# Nanobody substitutions against a fungal thioredoxin-like protein

The target was a thioredoxin-like protein from fungi.

Target sequence: MAAVKQIVDKAISENAIAVFSKSYCPYCKAAKETLAAFTKDFYVIELDQESNGADIQNYLGEKTQQRTVPNIFIKGKHIGGNSDLSSLKSSGKLKSLIEA

Starting nanobody (VHH), numbered sequentially along the chain: QVQLQESGGGLVQAGGSLRLSCAASGRTIRNYNMGWYRQAPGKEREFVATISSDGSTNYADSVKGRFTISRDNAKNTVYLQMNSLKPEDTAVYYCAATGDLLSLPLLRIPELMDYWGQGTQVTVSS

Folding the sequences together gives this model.
Amino acid sequence: MAAVKQIVDKAISENAIAVFSKSYCPYCKAAKETLAAFTKDFYVIELDQESNGADIQNYLGEKTQQRTVPNIFIKGKHIGGNSDLSSLKSSGKLKSLIEA
Amino acid sequence: QVQLQESGGGLVQAGGSLRLSCAASGRTIRNYNMGWYRQAPGKEREFVATISSDGSTNYADSVKGRFTISRDNAKNTVYLQMNSLKPEDTAVYYCAATGDLLSLPLLRIPELMDYWGQGTQVTVSS
């Protein structure tokens, strides 16, 4: 799906932080709260609110081998989900990665 | 401080094998997550394989089934056995380490590693 690829790749490339989310997901809320402690400027797309949200999620699965939300990118790098973000925070490396 | 020195690189024909070694000094690697990363000319440094302090391993899809990472904590050394080598495997191979508790997916990100070796050249001829 060329249009979906462009949407995802643009979100990742144009934003220091991109979160692919679903509005009802508690792990997505937790991830956003974690990121909000470091910056107000992170891009969120709520896949459950997008007409092509399922196609976006399928493409992310192909691109990253992760079909779950939240699906988090920082500085173009695939971080993973909420547990991976928490690991990065606990190591102290989340702050330096965001601020680099 | 951990110092890392790779060895075992060289020229090999396609289909051949090489074994890379990463000798660590300064501190024991027992509590370190270790990895191999490679960089071909004109490309970004990329993940090849990691082995966590608990022995769990992870591999890039392009090397899975052909490469094996291992560690020998008594010798303070990490190895990369590379079999069925292809010209696409040609790169400078780097050993890296972190003492941080990072999830396995995060060890794929070279920027999160703390200590790096100097690199060893692997060239696979067709």

All structures and effects on binding described here were computed by a model, and none was measured.

## CDR3 against the target's strand and helix

The first variant, Ile109Thr in the binder's CDR3 loop, ranked about level with the starting design. Isoleucine had rested against Lys77 on a target strand, and the smaller, more polar threonine did the same. Elsewhere, binder Leu101 and Leu102 gained contacts with the target's helical surface, while binder Thr98 and Asp100 lost theirs. Threonine apparently kept enough of isoleucine's branched shape to serve. The starting design remained the incumbent, the best so far and the basis for the next variant.

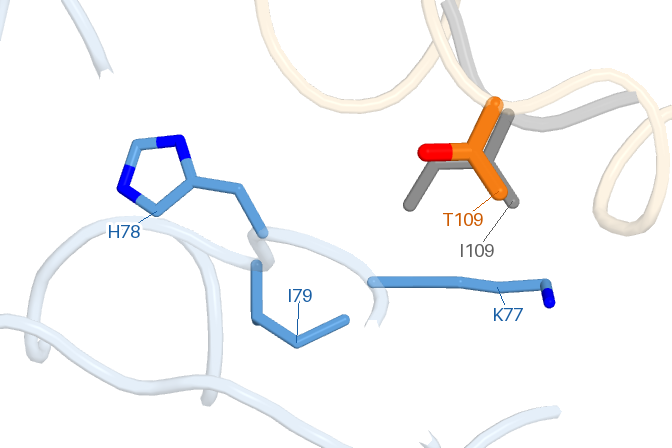
Ile109Thr beside target Lys77, His78 and Ile79, with the old side chain in gray, the new one in orange and target residues in blue. Each close-up shows one of several predicted models, with close polar atoms joined by dashes; the text goes by what most predictions agree on, which may be fewer bonds.

Leu106Trp, also in CDR3, ranked far lower than the incumbent. Leucine had nestled among target Ile79, Asp84 and Leu88, where the strand meets a helix and two aliphatic side chains offer a nonpolar patch. With tryptophan, the model could not place the binder reliably. The double ring was probably too large for this spot, and leucine was kept.

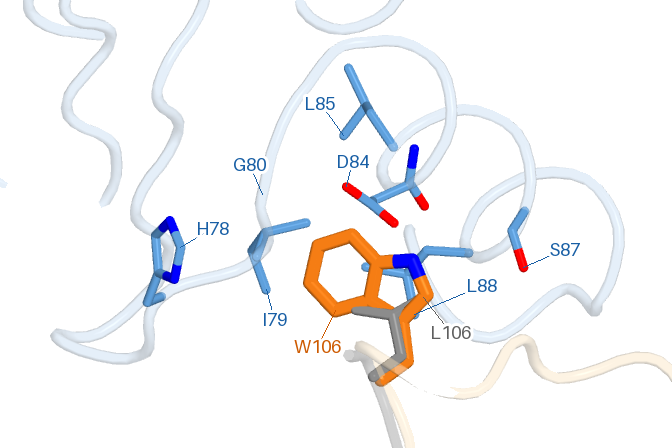
Leu106Trp overlaid on the earlier design's pose, near target Ile79, Asp84 and Leu88.

Leu106Tyr ranked far worse as well. Leucine's fit against target Ile79, Asp84 and Leu88 gave way to an uncertain complex. Tyrosine is smaller than tryptophan, but its flat, rigid ring and polar hydroxyl may still have been a poor match for a site that accommodated a branched aliphatic group. The incumbent was unchanged.

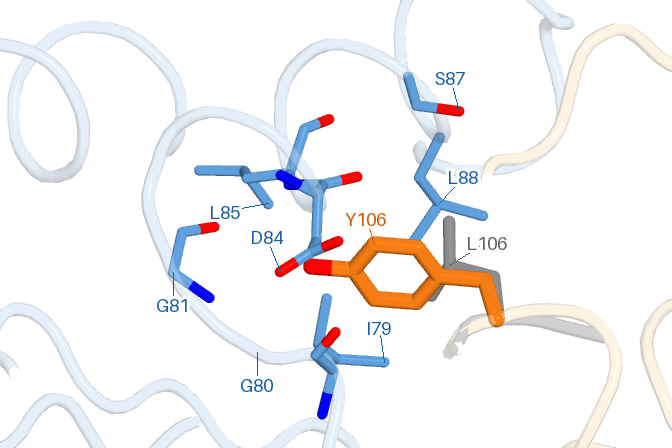
Leu106Tyr superimposed on the earlier design's pose, with target Ile79, Gly80, Asp84 and Leu88.

## CDR2

Asp54Gly, in the binder's CDR2, ranked higher than the incumbent. Neither residue made a steady contact with the target, and the differences appeared in CDR3. Binder Leu102 settled against target Leu88 and Lys93, and binder Ser103 gained a hydrogen bond to target Ser87. Meanwhile, binder Thr98 and Asp100 let go of target Lys93, and Asp100 also left target Ser91. Removing a charge or freeing the backbone may have acted indirectly, but local contacts did not explain the gain. This variant became the incumbent.

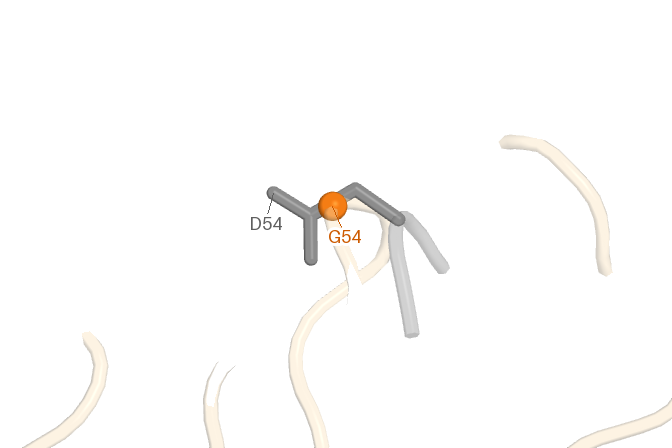
Asp54Gly in the binder, with no target residue close enough to be drawn.

## Polar and nonpolar contacts along CDR3

Leu106Tyr, tried again with Gly54 in place, ranked far below the new incumbent and was dropped. Leucine had still occupied the patch formed by target Ile79, Asp84 and Leu88, and tyrosine again left the binder's placement in doubt. The same result in both backgrounds suggested a problem local to position 106.

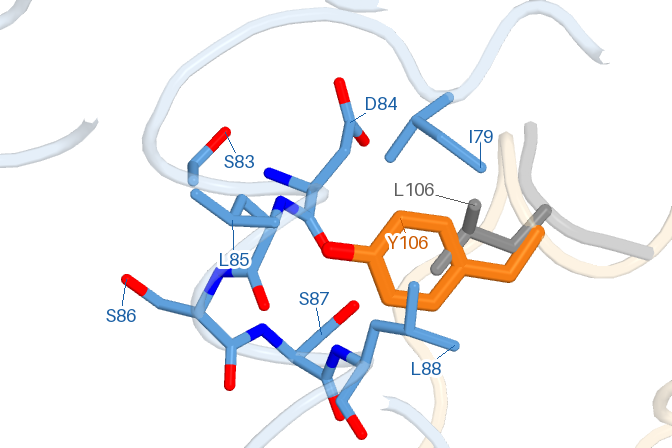
Leu106Tyr laid onto the earlier design's pose, among target Ile79, Asp84, Ser87 and Leu88.

Ser103Ala made the nanobody less likely to bind, by the model. Serine had formed hydrogen bonds to Asp84 and Ser87, about one turn apart on the target helix, along with a backbone hydrogen bond to Ser87. Alanine only grazed Asp84. Since the two side chains differ by just a hydroxyl, that group probably held this part of the loop against the helix. Serine stayed.

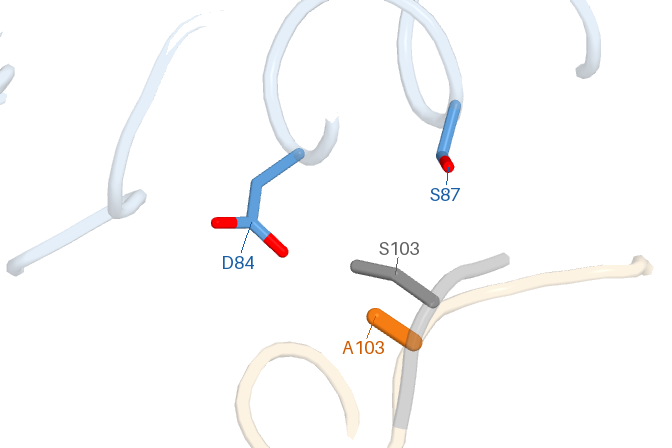
Ser103Ala next to target Asp84 and Ser87.

With Leu112Tyr, the design ranked far lower. Leucine had lain against target Leu88 and Lys93 and shared a backbone hydrogen bond with the lysine, whose long carbon chain can serve as a nonpolar surface. The tyrosine variant gave no dependable arrangement of the two chains. Its ring may have crowded a junction that required a close approach, and it was not carried forward.

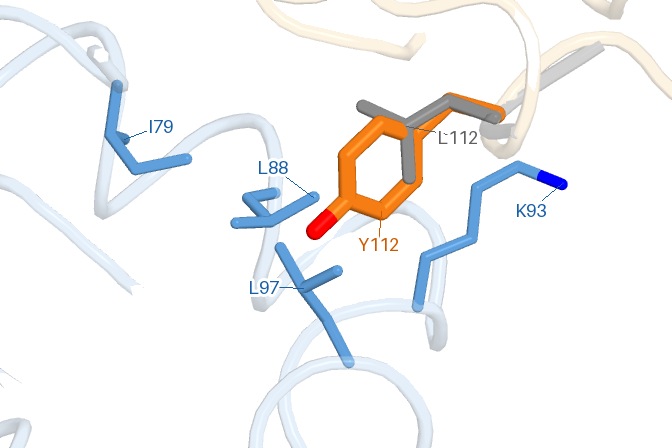
Leu112Tyr overlaid on the earlier design's pose, near target Ile79, Leu88, Lys93 and Leu97.

Leu102Gly ranked far worse than the incumbent and was set aside. Leucine had spanned target Leu88, Ser91 and Lys93, whereas with glycine the model was unsure where the binder sat. Glycine removes the side chain and makes the backbone more flexible, so lost nonpolar contact, a looser loop or both could have been responsible.

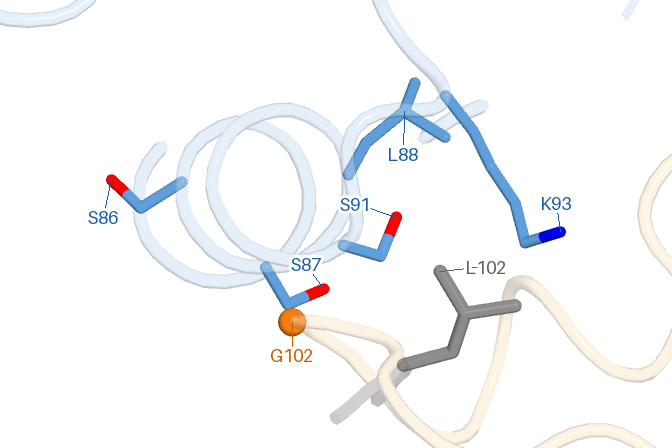
Leu102Gly placed on the earlier design's pose, facing target Leu88, Ser91 and Lys93.

The model judged Leu101Tyr far less likely to bind. Leucine had leaned on target Ser91, and the tyrosine variant could not be positioned with confidence. That modest contact did not readily explain so large a drop. Leu101 may also have helped to shape CDR3, and it was retained.

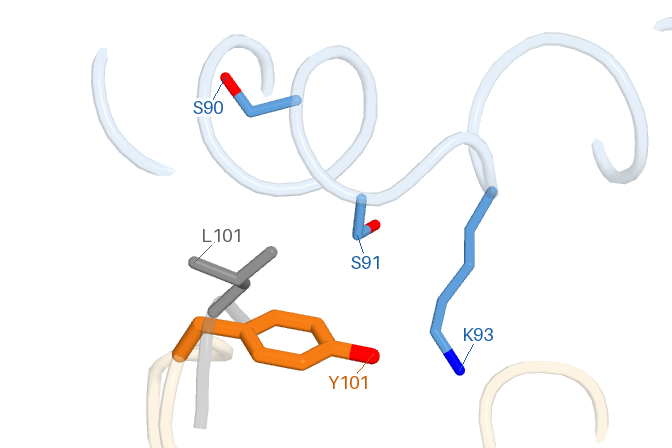
Leu101Tyr near target Ser90, Ser91 and Lys93.

Ile109Arg ranked far lower, leaving the incumbent in place. Isoleucine's contact with target Lys77 was replaced by a complex too uncertain to interpret. Arginine would bring a long, positively charged side chain next to a lysine, so repulsion or crowding was a plausible cause. Either would fit the earlier tolerance of the small, neutral threonine.

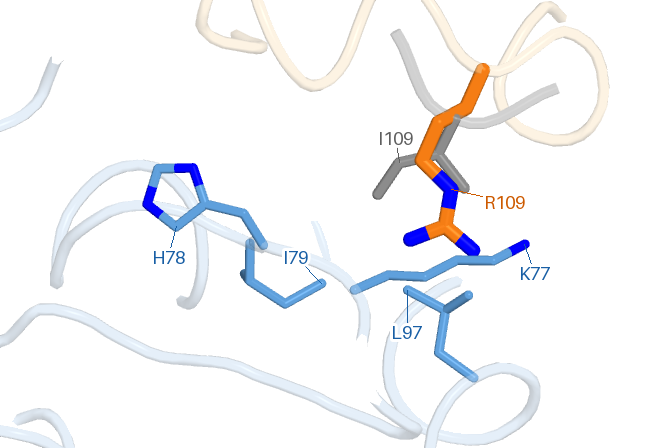
Ile109Arg beside target Lys77, His78, Ile79 and Leu97.

Leu106His ranked worse, though the drop was smaller than with tryptophan or tyrosine. Histidine kept leucine's contacts with target Ile79, Asp84 and Leu88 and added hydrogen bonds to the backbone of Ile79 and Asp84. Binder Thr98 reached target Lys93 and binder Pro105 met target Ile79, but binder Ser103 lost its hydrogen bonds to target Ser87. The smaller ring seemed to fit, yet the new bonds may not have repaid the cost of burying a polar group and disturbing a neighbor. Leucine was kept.

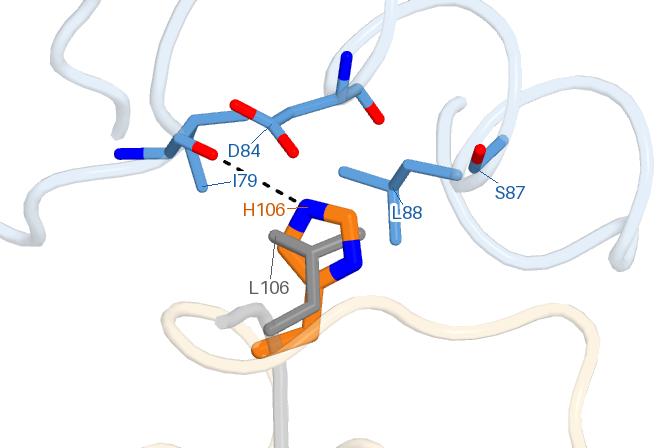
Leu106His among target Ile79, Asp84, Ser87 and Leu88.

The Glu111Tyr variant ranked far below the incumbent. Glutamate had formed a salt bridge with Lys77 on the target strand, and with tyrosine no trustworthy pose emerged. A neutral ring cannot reproduce that charge pairing, which was the likeliest explanation, although added bulk could also have contributed. The substitution was discarded.

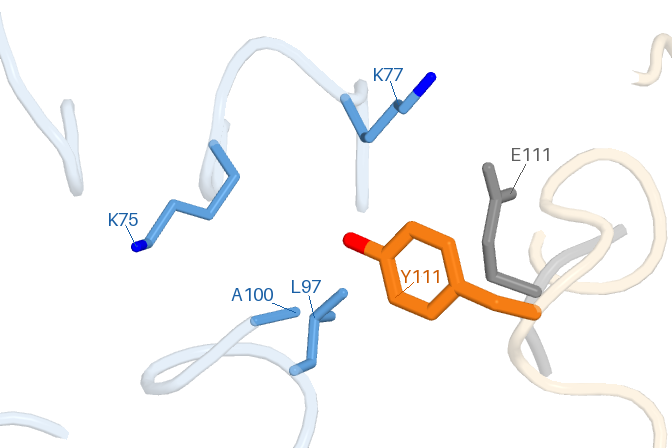
Glu111Tyr with target Lys75, Lys77, Leu97 and Ala100.

Leu102Pro left the design far less likely to bind, according to the model. In place of leucine's contacts with target Leu88, Ser91 and Lys93, there was no well-defined interface. Proline restricts the backbone where glycine frees it, yet both fared badly. This suggested a need for leucine's reach, its ordinary backbone geometry or both, and the incumbent stood.

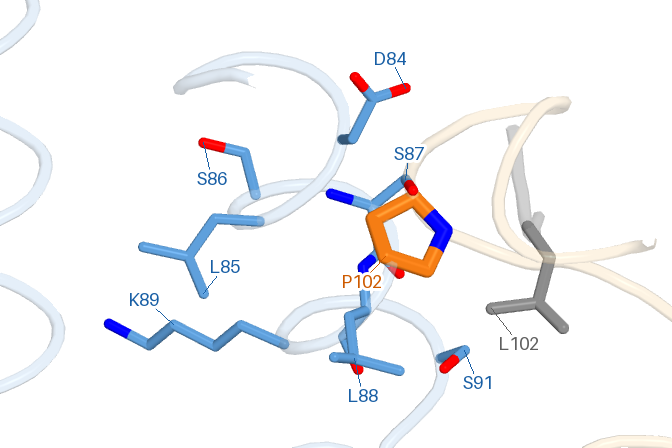
Leu102Pro superimposed on the earlier design's pose, near target Ser87, Leu88 and Ser91.

Leu101Glu ranked far worse and was not kept. Leucine's contact with target Ser91 disappeared, and glutamate merely brushed target Ser87. Binder Thr98 and Asp100 regained their links to target Lys93, while binder Leu102 left target Leu88 and Lys93 and binder Ser103 lost a hydrogen bond to target Ser87. Taken with the tyrosine result, this pointed to a preference for an aliphatic residue at position 101, perhaps to support the surrounding loop.

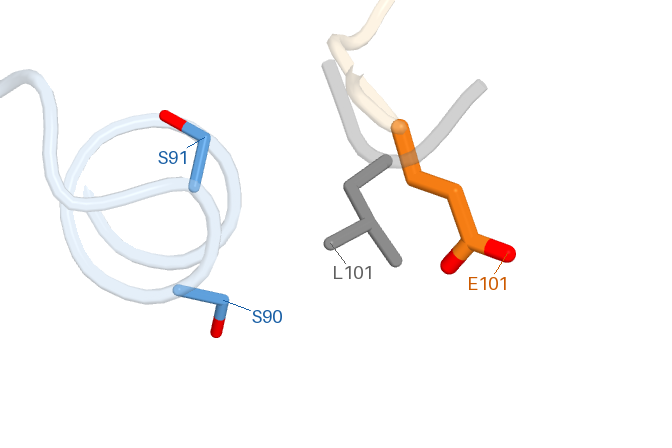
Leu101Glu beside target Ser90 and Ser91.

## CDR3 around target His78 and Asp84

Pro105Glu ranked about the same as the incumbent. Proline had made only glancing contact with target Asp84, whereas glutamate lay against target His78 and formed a hydrogen bond to it. Binder Thr98 and Asp100 engaged target Lys93, while binder Leu102 and Ser103 gave up some helix contacts. Any benefit from His78 may have been offset by bringing a negative charge near Asp84. Proline stayed in the incumbent.

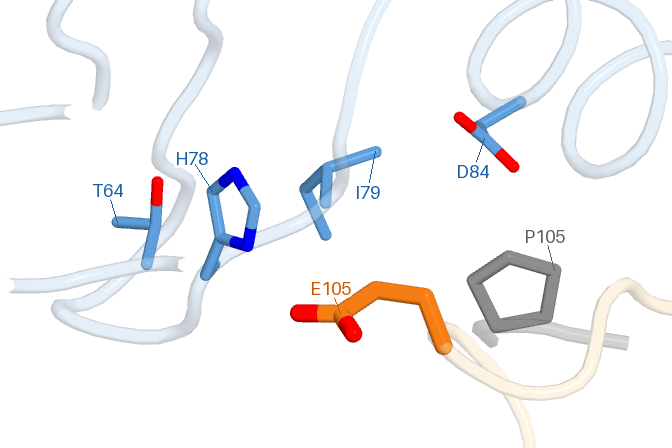
Pro105Glu near target Thr64, His78, Ile79 and Asp84.

Pro105Arg ranked better. Where proline had hardly reached the target, arginine extended along target His78, Gly80 and Asp84 and formed a salt bridge with Asp84. Binder Thr98 and Asp100 again engaged target Lys93, at the expense of some contacts made by binder Leu102 and Ser103. Much the same rearrangement had accompanied glutamate without a gain, so arginine's complementary charge and broader contact were the more likely causes. The variant, carrying Asp54Gly + Pro105Arg, became the incumbent.

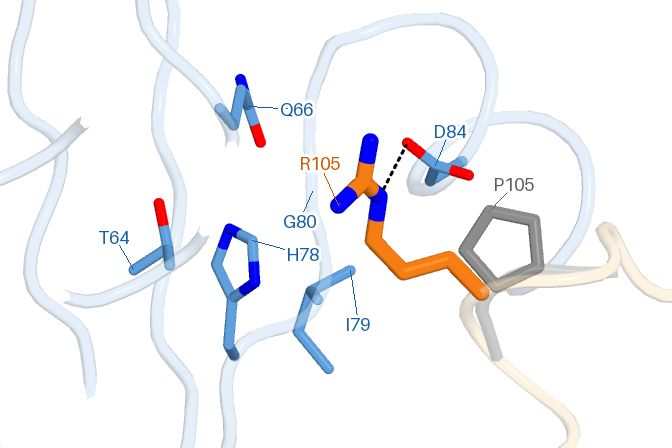
Pro105Arg with target Gln66, His78, Gly80 and Asp84.

Ser103Thr was more likely to bind than that incumbent, by the model. Like serine, threonine sat against target Asp84, formed a hydrogen bond to it and kept the backbone hydrogen bond to target Ser87. The contacts therefore did not explain the improvement. Threonine preserves the hydroxyl that alanine lacked, and its extra methyl group may have steadied that hydroxyl's orientation. The substitution was carried forward.

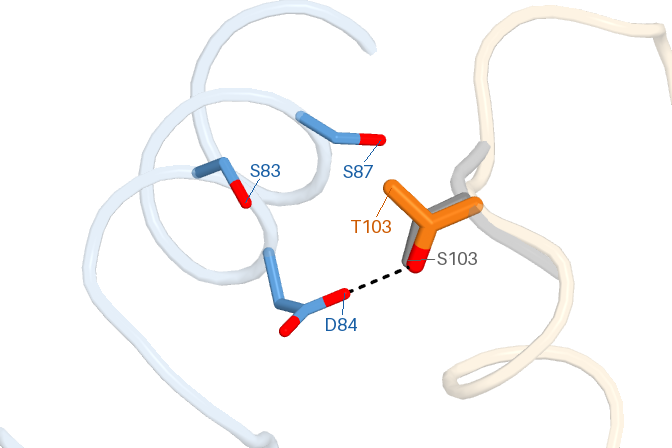
Ser103Thr next to target Ser83, Asp84 and Ser87.

Arg105Glu, made with Thr103 in place, ranked far lower. In the incumbent, arginine had contacted target Gln66, His78 and Asp84 and paired with the charge of Asp84. Glutamate formed a hydrogen bond to His78 and still lay against Asp84, but the salt bridge was gone. Exchanging an attractive charge pair for two neighboring acids probably accounted for much of the drop, and arginine was retained.

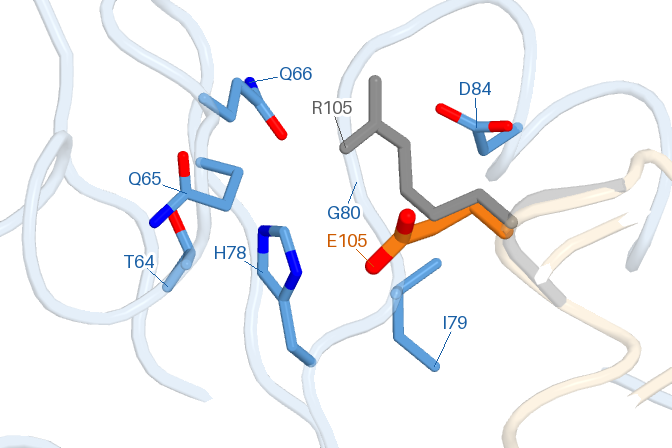
Arg105Glu among target Gln66, His78, Gly80 and Asp84.

Arg105Pro, which restored the starting residue, ranked worse than the incumbent. Proline only skimmed target Asp84, giving up the salt bridge and the contacts with target Gln66 and His78. Binder Leu102 regained contact with target Leu88, while binder Glu111 lay less closely against target Lys77. The reversal supported a contribution from arginine in the Thr103 background too. Here proline cost less than glutamate, possibly because it brought no like charge to Asp84. The incumbent was unchanged.

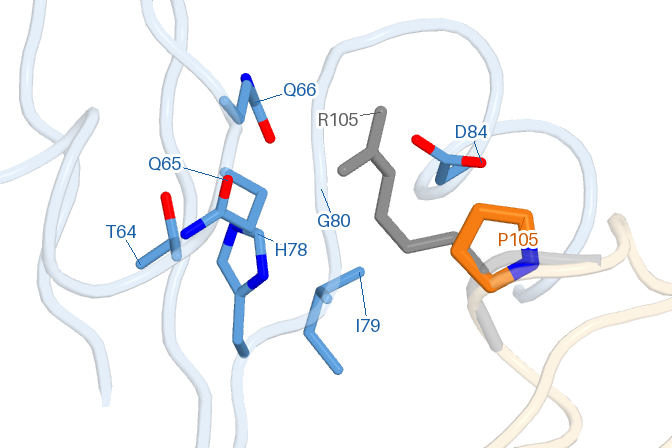
Arg105Pro near target Gln66, His78 and Asp84.

## The interface as a whole

The best design overall carried Asp54Gly + Ser103Thr + Pro105Arg. It ranked far higher than the starting nanobody, and its interface, formed by CDR3, was predicted with confidence.

Final sequence: QVQLQESGGGLVQAGGSLRLSCAASGRTIRNYNMGWYRQAPGKEREFVATISSGGSTNYADSVKGRFTISRDNAKNTVYLQMNSLKPEDTAVYYCAATGDLLTLRLLRIPELMDYWGQGTQVTVSS

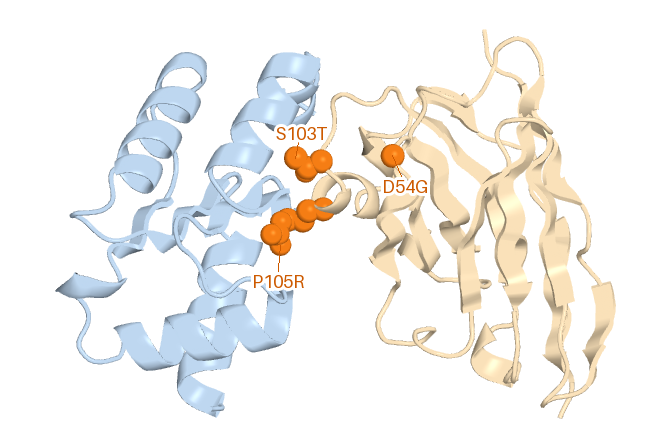
The whole final complex, with the target in pale blue, the binder in pale orange and the substitutions Asp54Gly + Ser103Thr + Pro105Arg marked by orange spheres.

The predictions favored a binder with an aliphatic center. Binder Leu106 covered target Ile79 and Leu88, and binder Leu112 met target Leu88 and Lys93. Every aromatic replacement tried at these positions ranked lower, even histidine with its added hydrogen bonds. Leucine was also preferred at binder positions 101 and 102, beside target Ser91 and Lys93.

Around that center, the predictions favored side chains matched to the target's charges. Target Asp84 was best served by arginine at binder position 105 and a small hydroxyl-bearing residue at 103, with threonine ahead of serine. Target Lys77 suited glutamate at binder position 111 and an uncharged, branched residue at 109. Binder Asp114 paired with target Lys93, although no substitution tested its importance. Glycine was preferred to aspartate at binder position 54 without any steady target contact.

The choices to avoid in the binder, by these predictions, were aromatic rings at 101, 106, 111 and 112, glycine or proline at 102, glutamate at 101, and loss of the hydroxyl at 103. The model also disfavored like charges side by side, as when arginine at 109 neighbored target Lys77 or glutamate replaced arginine at 105 beside target Asp84.